Side-chain swaps in an antibody Fv modelled against CopZ

The target is the copper chaperone CopZ from Bacillaceae.

Target sequence: MITRTFSITDFHKGDEARIEEILYDVWGVRNVEVNSNLGLATVSFDEKAASWQDFTQAVADSGFEVNG

Starting Fv, numbered sequentially along each chain: VH: EVQLQQSGAELVRAGSSVKMSCKASGYIFDLSVINWVKQRPGQGLEWIGYITTEIGLPKYNEKFKGKTTLTVDKSSSTAYMQLRSLTSEDSAVYFCARILVTTRISPMDYWGQGTTLTVSS VL: DISMTQGTSSLSARLGDRVTISCRASQDIENDVNWYQQKPDGTVSLLIYYADNLQSGVPSRFSGSGSGTDYSLTISTLEQEDIATYFCQQTKGLPFTFGGGTKLEIK

Predicted starting complex, target first:
Amino acid sequence: MITRTFSITDFHKGDEARIEEILYDVWGVRNVEVNSNLGLATVSFDEKAASWQDFTQAVADSGFEVNG
Amino acid sequence: EVQLQQSGAELVRAGSSVKMSCKASGYIFDLSVINWVKQRPGQGLEWIGYITTEIGLPKYNEKFKGKTTLTVDKSSSTAYMQLRSLTSEDSAVYFCARILVTTRISPMDYWGQGTTLTVSS
Amino acid sequence: DISMTQGTSSLSARLGDRVTISCRASQDIENDVNWYQQKPDGTVSLLIYYADNLQSGVPSRFSGSGSGTDYSLTISTLEQEDIATYFCQQTKGLPFTFGGGTKLEIK
């Protein structure tokens, strides 16, 4: 299990719940913390079940700009 | 125990550059951002910016863009701040401070001891 | 930028007094306010986060309150070691900004 962080551009307090939902829907996720004040999402996941890109792509596919 | 150990006091000439360090210990460095804060005598605290330690991505207060460069060395758990084109206005105490990325709130929960910069003409 | 105003830059009180330090934001910051203590030796530490949560290891005589644009730090019973400068800070938006500080002295 590993923990990684990525940046989300133009991200507001009202988006936190939606982004959490997107990330929790990815197979292999264990924990999600989303901080709109920093513009960051932090994910703990099973690296045998998911790649990091599965998480960043899921958020990008929902219309957010992602870096990390 | 969590510690942020900052480099020692600096006396530098106007027009030069300085690079100061903030070494973290007692926690997983990659799970944080390191903020930098300026305090001039008789003035309050000014947020300079932060750097994400895992990604190495800085965010700057617009006031300090062009003055500062923030970097990290993950292998030594150390954040750096470089100030360029120094003037007397840059004489201050500079703090580093941690925010954990593993929470949804953003307190600077541990601070370094500060680095005093004196810019001479 | 969101500005933070501490209306009192210096405050004198007696040991045992109840002391309240106020902080006003230029817009609703939705409790995204932290309070820091800077001791005379320059050491800075977190006291209160997200308006009213006491940081681990901070004495229970410290408390935070407020909402919207108006926030306060209260010391219920002032002690000698509470001589310090107190700063509020908003983390609602970038750039993060601090109040000007309130220097607390014992008279």
């Amino acid at each position: 299990m590993i923990t990684r962080t990525f940046s989300i551009t133009d991200f507001h307090k009202g988006d936190e719940a939606r982004i959490e939902e997107i990330l929790y829907d990815v197979w292999g996720v264990r924990n999600v913390e989303v901080n709109s004040n920093l513009g960051l999402a932090t994910v703990s996941f099973d690296e045998k079940a998911a790649s990091w890109q599965d998480f960043t792509q899921a958020v990008a596919d929902s219309g957010f700009e992602v870096n990390g | 125990e969590v510690q942020l150990q900052q480099s020692g006091a600096e006396l530098v000439r106007a027009g030069s550059s300085v690079k100061m360090s903030c070494k973290a210990s007692g926690y997983i460095f990659d799970l944080s951002v390191i903020n930098w804060v300026k305090q001039r005598p008789g003035q309050g605290l000014e947020w300079i910016g932060y750097i994400t330690t895992e990604i190495g991505l800085p965010k700057y207060n617009e006031k300090f863009k062009g003055k500062t460069t923030l970097t990290v060395d993950k292998s030594s758990s150390t954040a750096y701040m470089q100030l360029r084109s120094l003037t007397s206005e840059d004489s201050a105490v500079y703090f580093c401070a941690r925010i954990l990325v593993t929470t949804r709130i953003s307190p600077m929960d541990y601070w370094g001891q500060g680095t005093t910069l004196t810019v001479s003409s | 930028d969101i500005s933070m105003t501490q209306g009192t830059s210096s405050l004198s009180a007696r040991l045992g007094d109840r002391v309240t330090i106020s902080c006003r934001a230029s817009q609703d910051i939705e409790n995204d306010v932290n309070w820091y203590q800077q001791k005379p030796d320059g050491t800075v530490s977190l006291l209160i986060y997200y308006a009213d949560n006491l940081q681990s290891g901070v004495p229970s005589r410290f408390s935070g309150s407020g909402s919207g644009t108006d926030y306060s730090l209260t010391i219920s019973t002032l002690e000698q070691e509470d001589i310090a400068t107190y700063f509020c800070q908003q983390t609602k938006g970038l750039p993060f900004t601090f109040g000007g500080g309130t220097k607390l002295e014992i008279k």

All structures here are predicted, and every judgement of binding is computed from their interfaces, not measured.

The first variant, heavy-chain E54D in CDR-H2, is predicted to bind far more strongly than the starting design. Glu54 packs against target Arg4, forms a salt bridge with it and hydrogen-bonds to the Thr5 backbone. Asp54 gives up Arg4, keeps the backbone bond and also engages the Thr5 side chain. Contacts shift elsewhere too, with the light chain gaining some at target Asn37, so the shorter acid may let the whole Fv seat better. This variant becomes the running best.

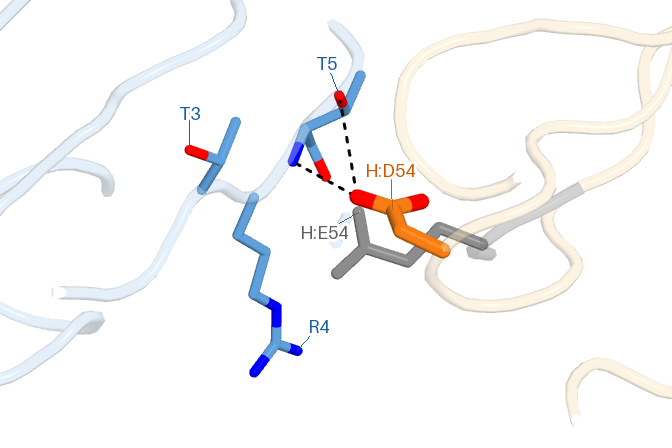
Heavy-chain E54D beside target Thr3, Arg4 and Thr5, with the old side chain gray, the new one orange and target residues blue. Each close-up shows one of several predicted models, with close polar atoms joined by dashes; some don't hold up in repeat predictions, and the text doesn't count them.

Light-chain L94Y, in CDR-L3, is predicted to be highly detrimental to binding. Leu94 only grazes target Asn37 and Leu38. Tyr94 hydrogen-bonds to the Asn37 backbone, but light-chain Asp32 and Lys92 lose their bonds to that residue. The bulky ring probably disturbs more around this loop than its new bond repays.

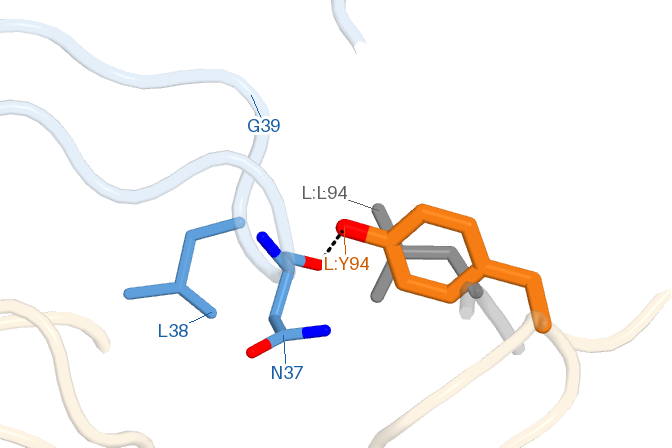
Light-chain L94Y with target Asn37, Leu38 and Gly39.

Introducing heavy-chain Y50L/D54P sharply decreases predicted affinity. Tyr50, in CDR-H2, had packed against target Leu38 and Leu40 and bonded to the Leu38 backbone, while Asp54 held Thr5. Neither replacement side chain can form such hydrogen bonds. The variant has no reliable docked arrangement, and the loss cannot be assigned to either swap.

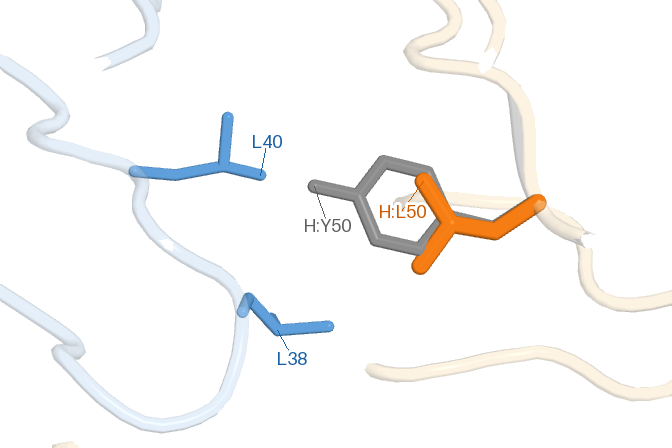
Heavy-chain Y50L, laid onto the earlier design's pose, with target Leu38 and Leu40.

With heavy-chain Y50V alone, modelled engagement of the target is reduced. Valine scarcely reaches target Leu38, losing both the packing and the hydrogen bond of Tyr50. Heavy-chain Lys59 picks up bonds to target Ser7, Leu38 and Gly39, but these apparently cannot replace a large side chain resting on the leucine.

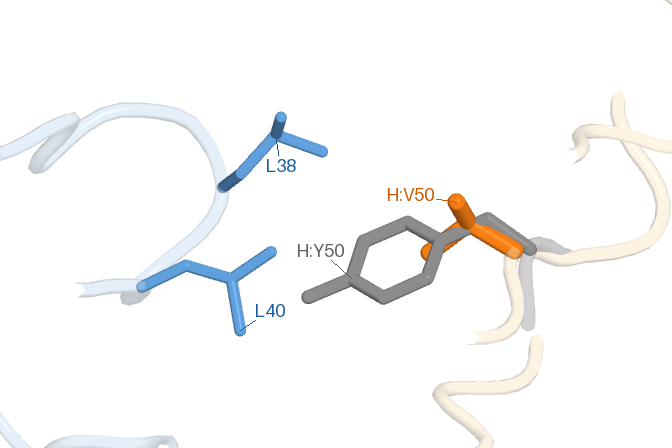
Heavy-chain Y50V with target Leu38 and Leu40.

The heavy-chain V33K/D54N variant is expected to bind much more weakly than the running best. Val33, in CDR-H1, lightly touches target Leu38 and Leu40, and Asp54 bonds to Thr5, whereas the variant cannot be placed with confidence. A long, charged lysine may suit the leucines poorly, but the simultaneous loss of the acid at 54 could also matter.

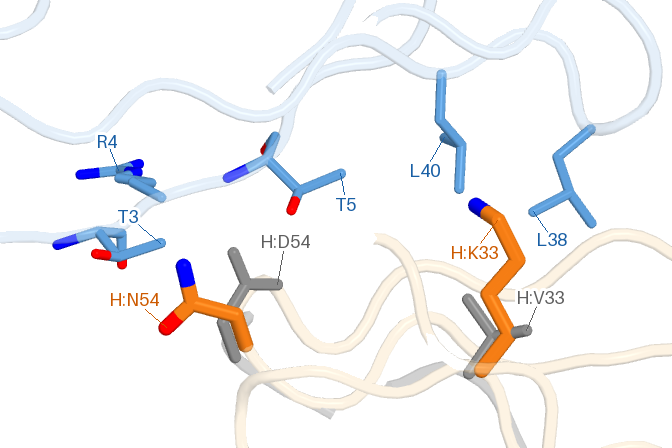
Heavy-chain V33K/D54N, laid onto the earlier design's pose, with target Thr3, Arg4, Thr5, Leu38 and Leu40.

Heavy-chain I55V is predicted to be roughly neutral for binding. Ile55, in CDR-H2, rests on the target's terminal Gly68, and the smaller valine rests on Arg4 instead. One modest contact seems to substitute for another, and the running best keeps isoleucine.

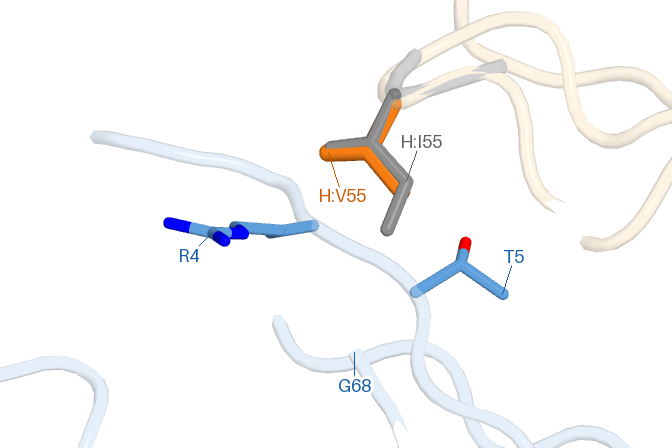
Heavy-chain I55V with target Arg4, Thr5 and Gly68.

Introducing heavy-chain T52W/I105S greatly lowers computed affinity. Thr52, in CDR-H2, packs against target Leu40, while Ile105, in CDR-H3, merely brushes Asn35. No dependable pose emerges for the variant. Crowding by tryptophan is a plausible cause, although the swaps are not tested separately.

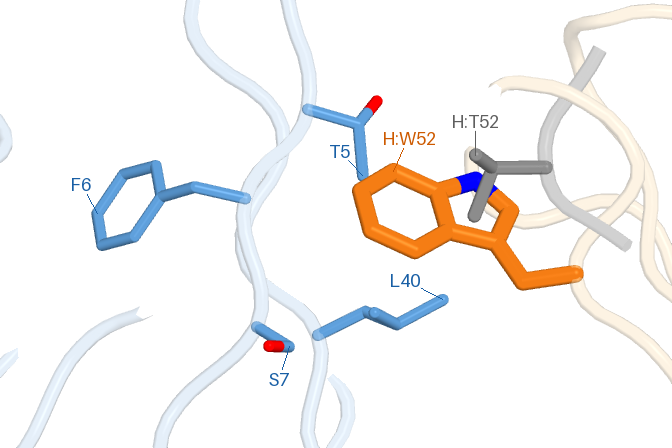
Heavy-chain T52W with target Thr5, Phe6, Ser7 and Leu40.

The predicted effect of heavy-chain D54A is weaker engagement. Alanine has no polar side chain, so the hydrogen bonds to target Thr5 give way to a glancing contact. Taken with the glutamate result, this suggests that position 54 benefits from a short side chain that can still accept hydrogen bonds from the target strand.

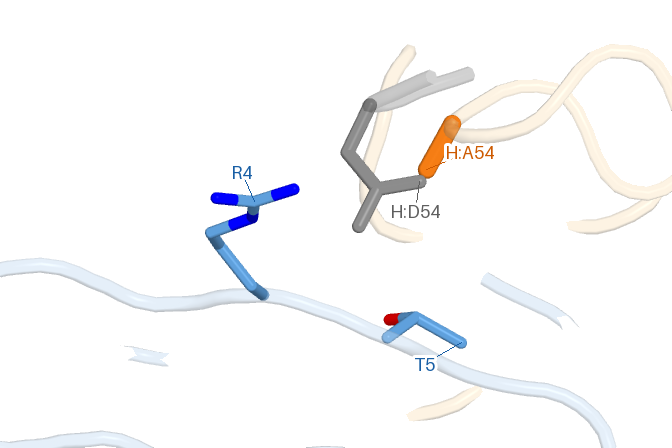
Heavy-chain D54A with target Arg4 and Thr5.

For heavy-chain R104H, in CDR-H3, predicted binding is on par with that of the running best. Arg104 forms salt bridges with target Glu20 and Glu33, while histidine only skims the surface, including Glu33, Val34 and Asn35. The bridges may be worth little, as is common for charge pairs exposed to water, or a new backbone bond from heavy-chain Thr103 to target Asn35 may help offset them. The swap is not retained.

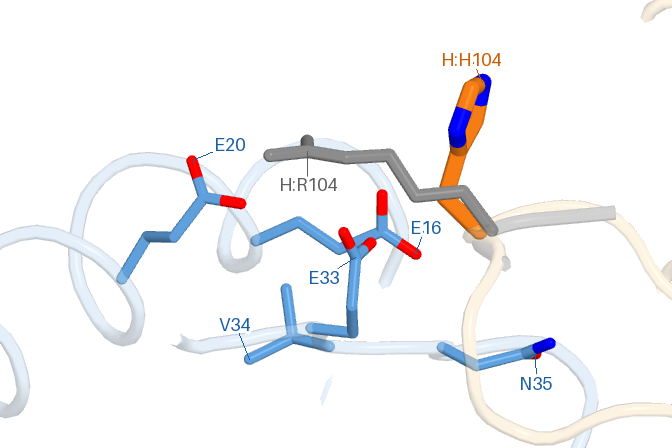
Heavy-chain R104H with target Glu16, Glu20, Glu33, Val34 and Asn35.

Heavy-chain I99T/R104P together with light-chain E30K is predicted to impair binding. Thr99, in CDR-H3, still packs on target Leu38, though it is smaller and more polar than isoleucine. Pro104 exchanges the arginine's salt bridges for a backbone bond to target Asn35. In CDR-L1, Lys30 loses the faint contact that glutamate made with target Lys13, perhaps through charge repulsion. No single swap can be blamed.

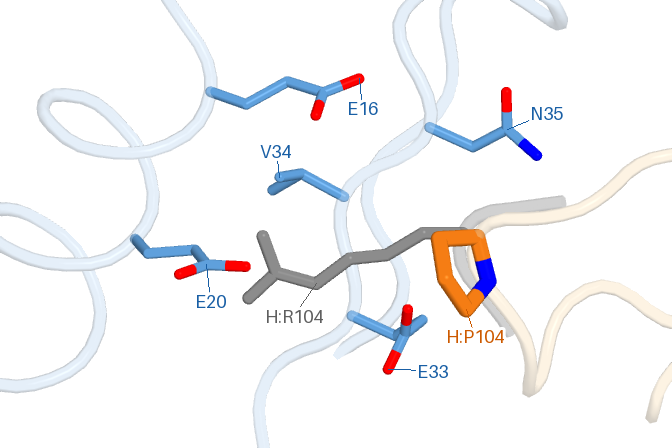
Heavy-chain R104P with target Glu16, Glu20, Glu33, Val34 and Asn35.

Introducing heavy-chain T52V increases predicted affinity. Both residues pack against target Leu40, but valine replaces the threonine hydroxyl with a methyl group, which probably suits a leucine neighbor better while adding little bulk. Nearby, heavy-chain Asp54 trades its bond to the target Thr5 side chain for a salt bridge with Arg4. The bond from light-chain Lys92 to target Asn37 also goes, so it appears dispensable. This variant becomes the running best.

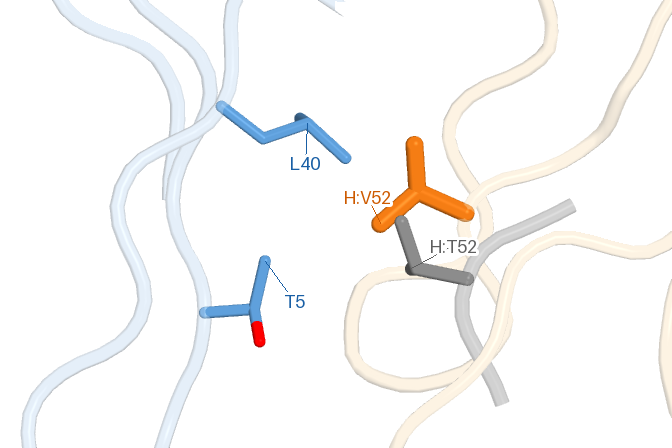
Heavy-chain T52V with target Thr5 and Leu40.

With heavy-chain V101T/R104P/I105T, all in CDR-H3, modelled engagement improves. Thr101 keeps the backbone bond that valine made to target Thr42 and replaces packing with a side-chain hydrogen bond. Pro104 gives up the salt bridges and lies lightly against target Glu33, Val34 and Asn35, while Thr105, like isoleucine, hardly meets Asn35. Pairing hydroxyls or stiffening the loop could each help, but neither is isolated, and proline has also appeared in a weaker variant. All three swaps are carried forward.

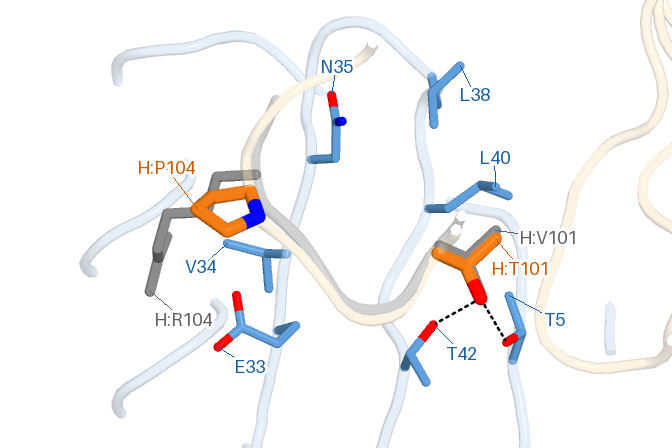
Heavy-chain V101T/R104P with target Thr5, Glu33, Val34, Asn35, Leu38, Leu40 and Thr42.

The heavy-chain L31I/Y50K/T105A variant has much weaker predicted binding than the running best. In CDR-H1, Ile31 loosens the packing that leucine made on target Thr3. Lys50 loses the tyrosine's packing and hydrogen bond at target Leu38, and position 105 remains marginal. The earlier valine result makes the missing ring a likely contributor, though its share is unknown.

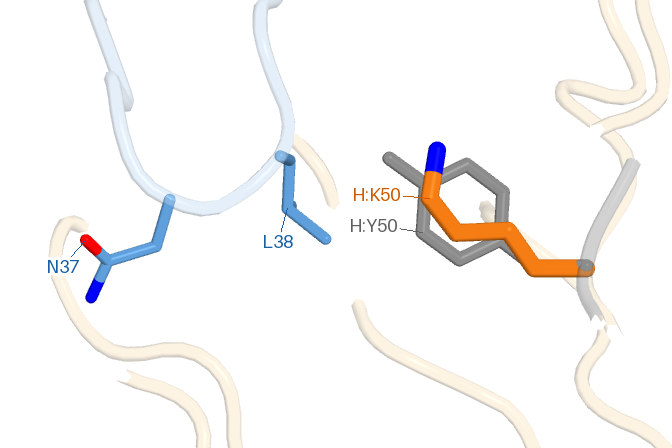
Heavy-chain Y50K with target Asn37 and Leu38.

Heavy-chain T53V/L57Q, in CDR-H2, is predicted to benefit binding. Position 53 has no persistent target contact as either residue. Leu57 only grazes target Ser7 and Asn67, whereas Gln57 hydrogen-bonds to Ser7, and heavy-chain Thr101 gains packing on target Thr5. An amide seems a better partner for serine than leucine is, but Val53 could contribute by shaping the loop. Both swaps join the running best.

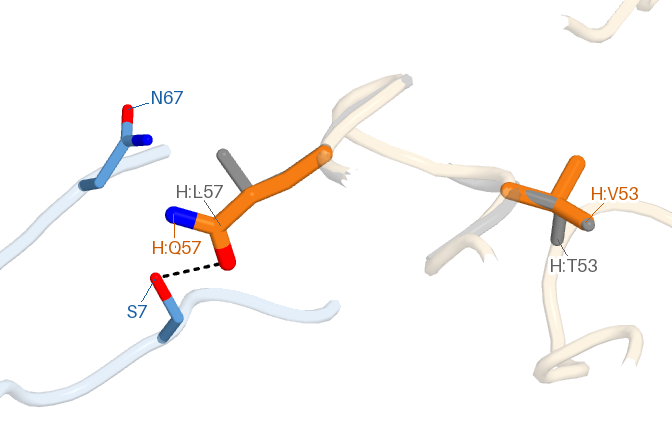
Heavy-chain T53V/L57Q with target Ser7 and Asn67.

Introducing heavy-chain V33W causes a large fall in predicted affinity. Val33 makes only slight contact with target Leu40, yet with tryptophan the model finds no convincing pose. A light contact evidently need not mean spare room, and the indole ring probably crowds either the target or neighboring binder residues.

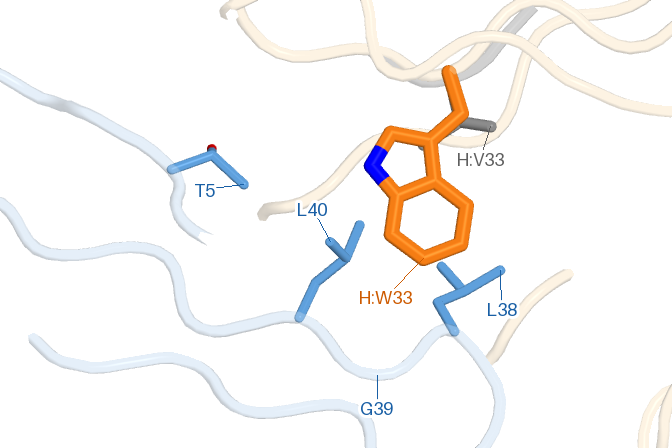
Heavy-chain V33W, laid onto the earlier design's pose, with target Thr5, Leu38, Gly39 and Leu40.

Under heavy-chain S106D, in CDR-H3, computed engagement declines. Ser106 hydrogen-bonds to target Asn35, while aspartate bonds to Asn37 instead and packs against Leu38. Losing the Asn35 bond and putting a charge beside a hydrophobic side chain may together outweigh the new contacts.

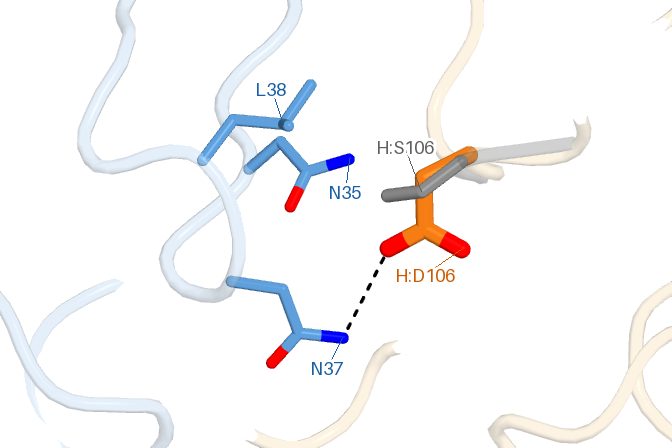
Heavy-chain S106D with target Asn35, Asn37 and Leu38.

The heavy-chain Y50F variant is expected to bind about as well as the running best. Phenylalanine keeps the packing on target Leu38 and lacks only the hydroxyl that bonded to its backbone. Set against the valine result, this suggests that the ring supplies most of the position's value. Tyrosine stays in the running best.

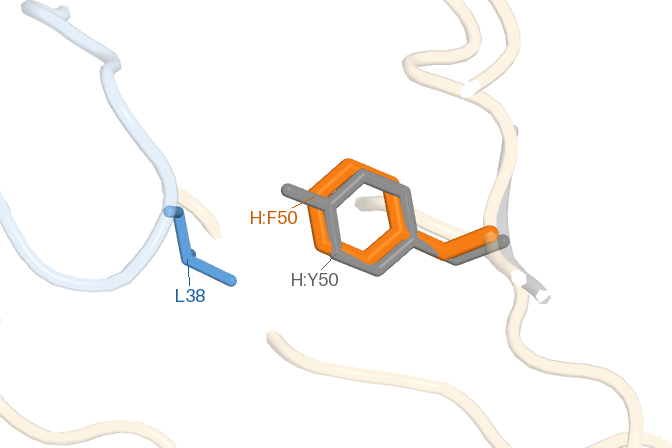
Heavy-chain Y50F with target Leu38.

Heavy-chain L31F/P104N is predicted to be detrimental to binding. Phe31 packs on target Thr3 as leucine did. Asn104 loses the backbone bond to target Asn35 that Pro104 makes in the running best, although heavy-chain Thr105 gains one. Heavy-chain Asp54 also loses its salt bridge to target Arg4, and Thr101 its hold on Thr5. A bulkier residue at 31 or a looser CDR-H3 could be responsible.

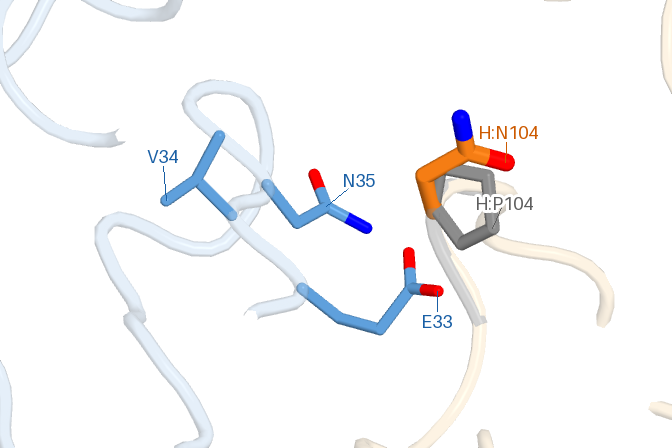
Heavy-chain P104N with target Glu33, Val34 and Asn35.

The best design overall carries heavy-chain T52V/T53V/E54D/L57Q/V101T/R104P/I105T with an unchanged light chain. Its interface is modelled with confidence, and it is predicted to bind far better than the starting design.

Final sequence: VH: EVQLQQSGAELVRAGSSVKMSCKASGYIFDLSVINWVKQRPGQGLEWIGYIVVDIGQPKYNEKFKGKTTLTVDKSSSTAYMQLRSLTSEDSAVYFCARILTTTPTSPMDYWGQGTTLTVSS VL: DISMTQGTSSLSARLGDRVTISCRASQDIENDVNWYQQKPDGTVSLLIYYADNLQSGVPSRFSGSGSGTDYSLTISTLEQEDIATYFCQQTKGLPFTFGGGTKLEIK

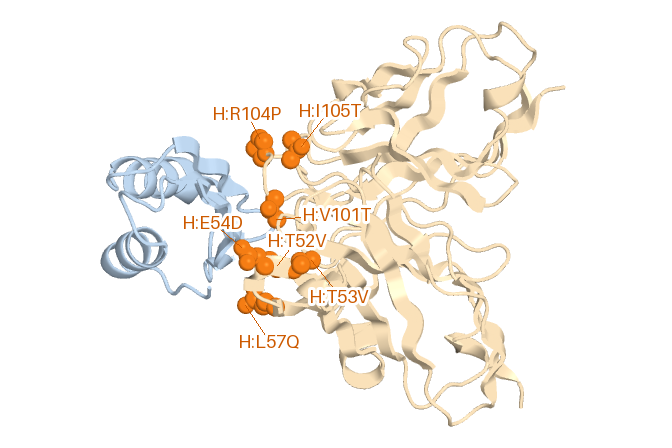
The whole final complex, with the target pale blue, the binder pale orange and side chains that differ from the start shown as orange spheres.

On this target, the predictions favor a binder that covers Leu38 and Leu40 with well-sized hydrophobic side chains. Heavy-chain position 50 needs an aromatic ring, tyrosine or phenylalanine, which shares target Leu38 with heavy-chain Ile99 and light-chain Phe96. Valine suits heavy-chain 52 against target Leu40, and heavy-chain 33 is best left small.

Around this patch, the models favor mostly compact polar partners. On the heavy chain these are Asp54 for target Arg4 and Thr5 and Ser106 for Asn35, along with Gln57 for Ser7 and Thr101 for Thr5 and Thr42, the last two supported only in combination with other swaps. Heavy-chain Leu31 covers target Thr3, and light-chain Asp32 and the Thr91 backbone hold Asn37. Salt bridges from heavy-chain 104 appear optional. The predictions argue against bulky rings at heavy-chain 33 and light-chain 94, and possibly heavy-chain 52, and against losing the ring at heavy-chain 50, shrinking 54 to alanine or placing aspartate at 106 beside the target's Leu38.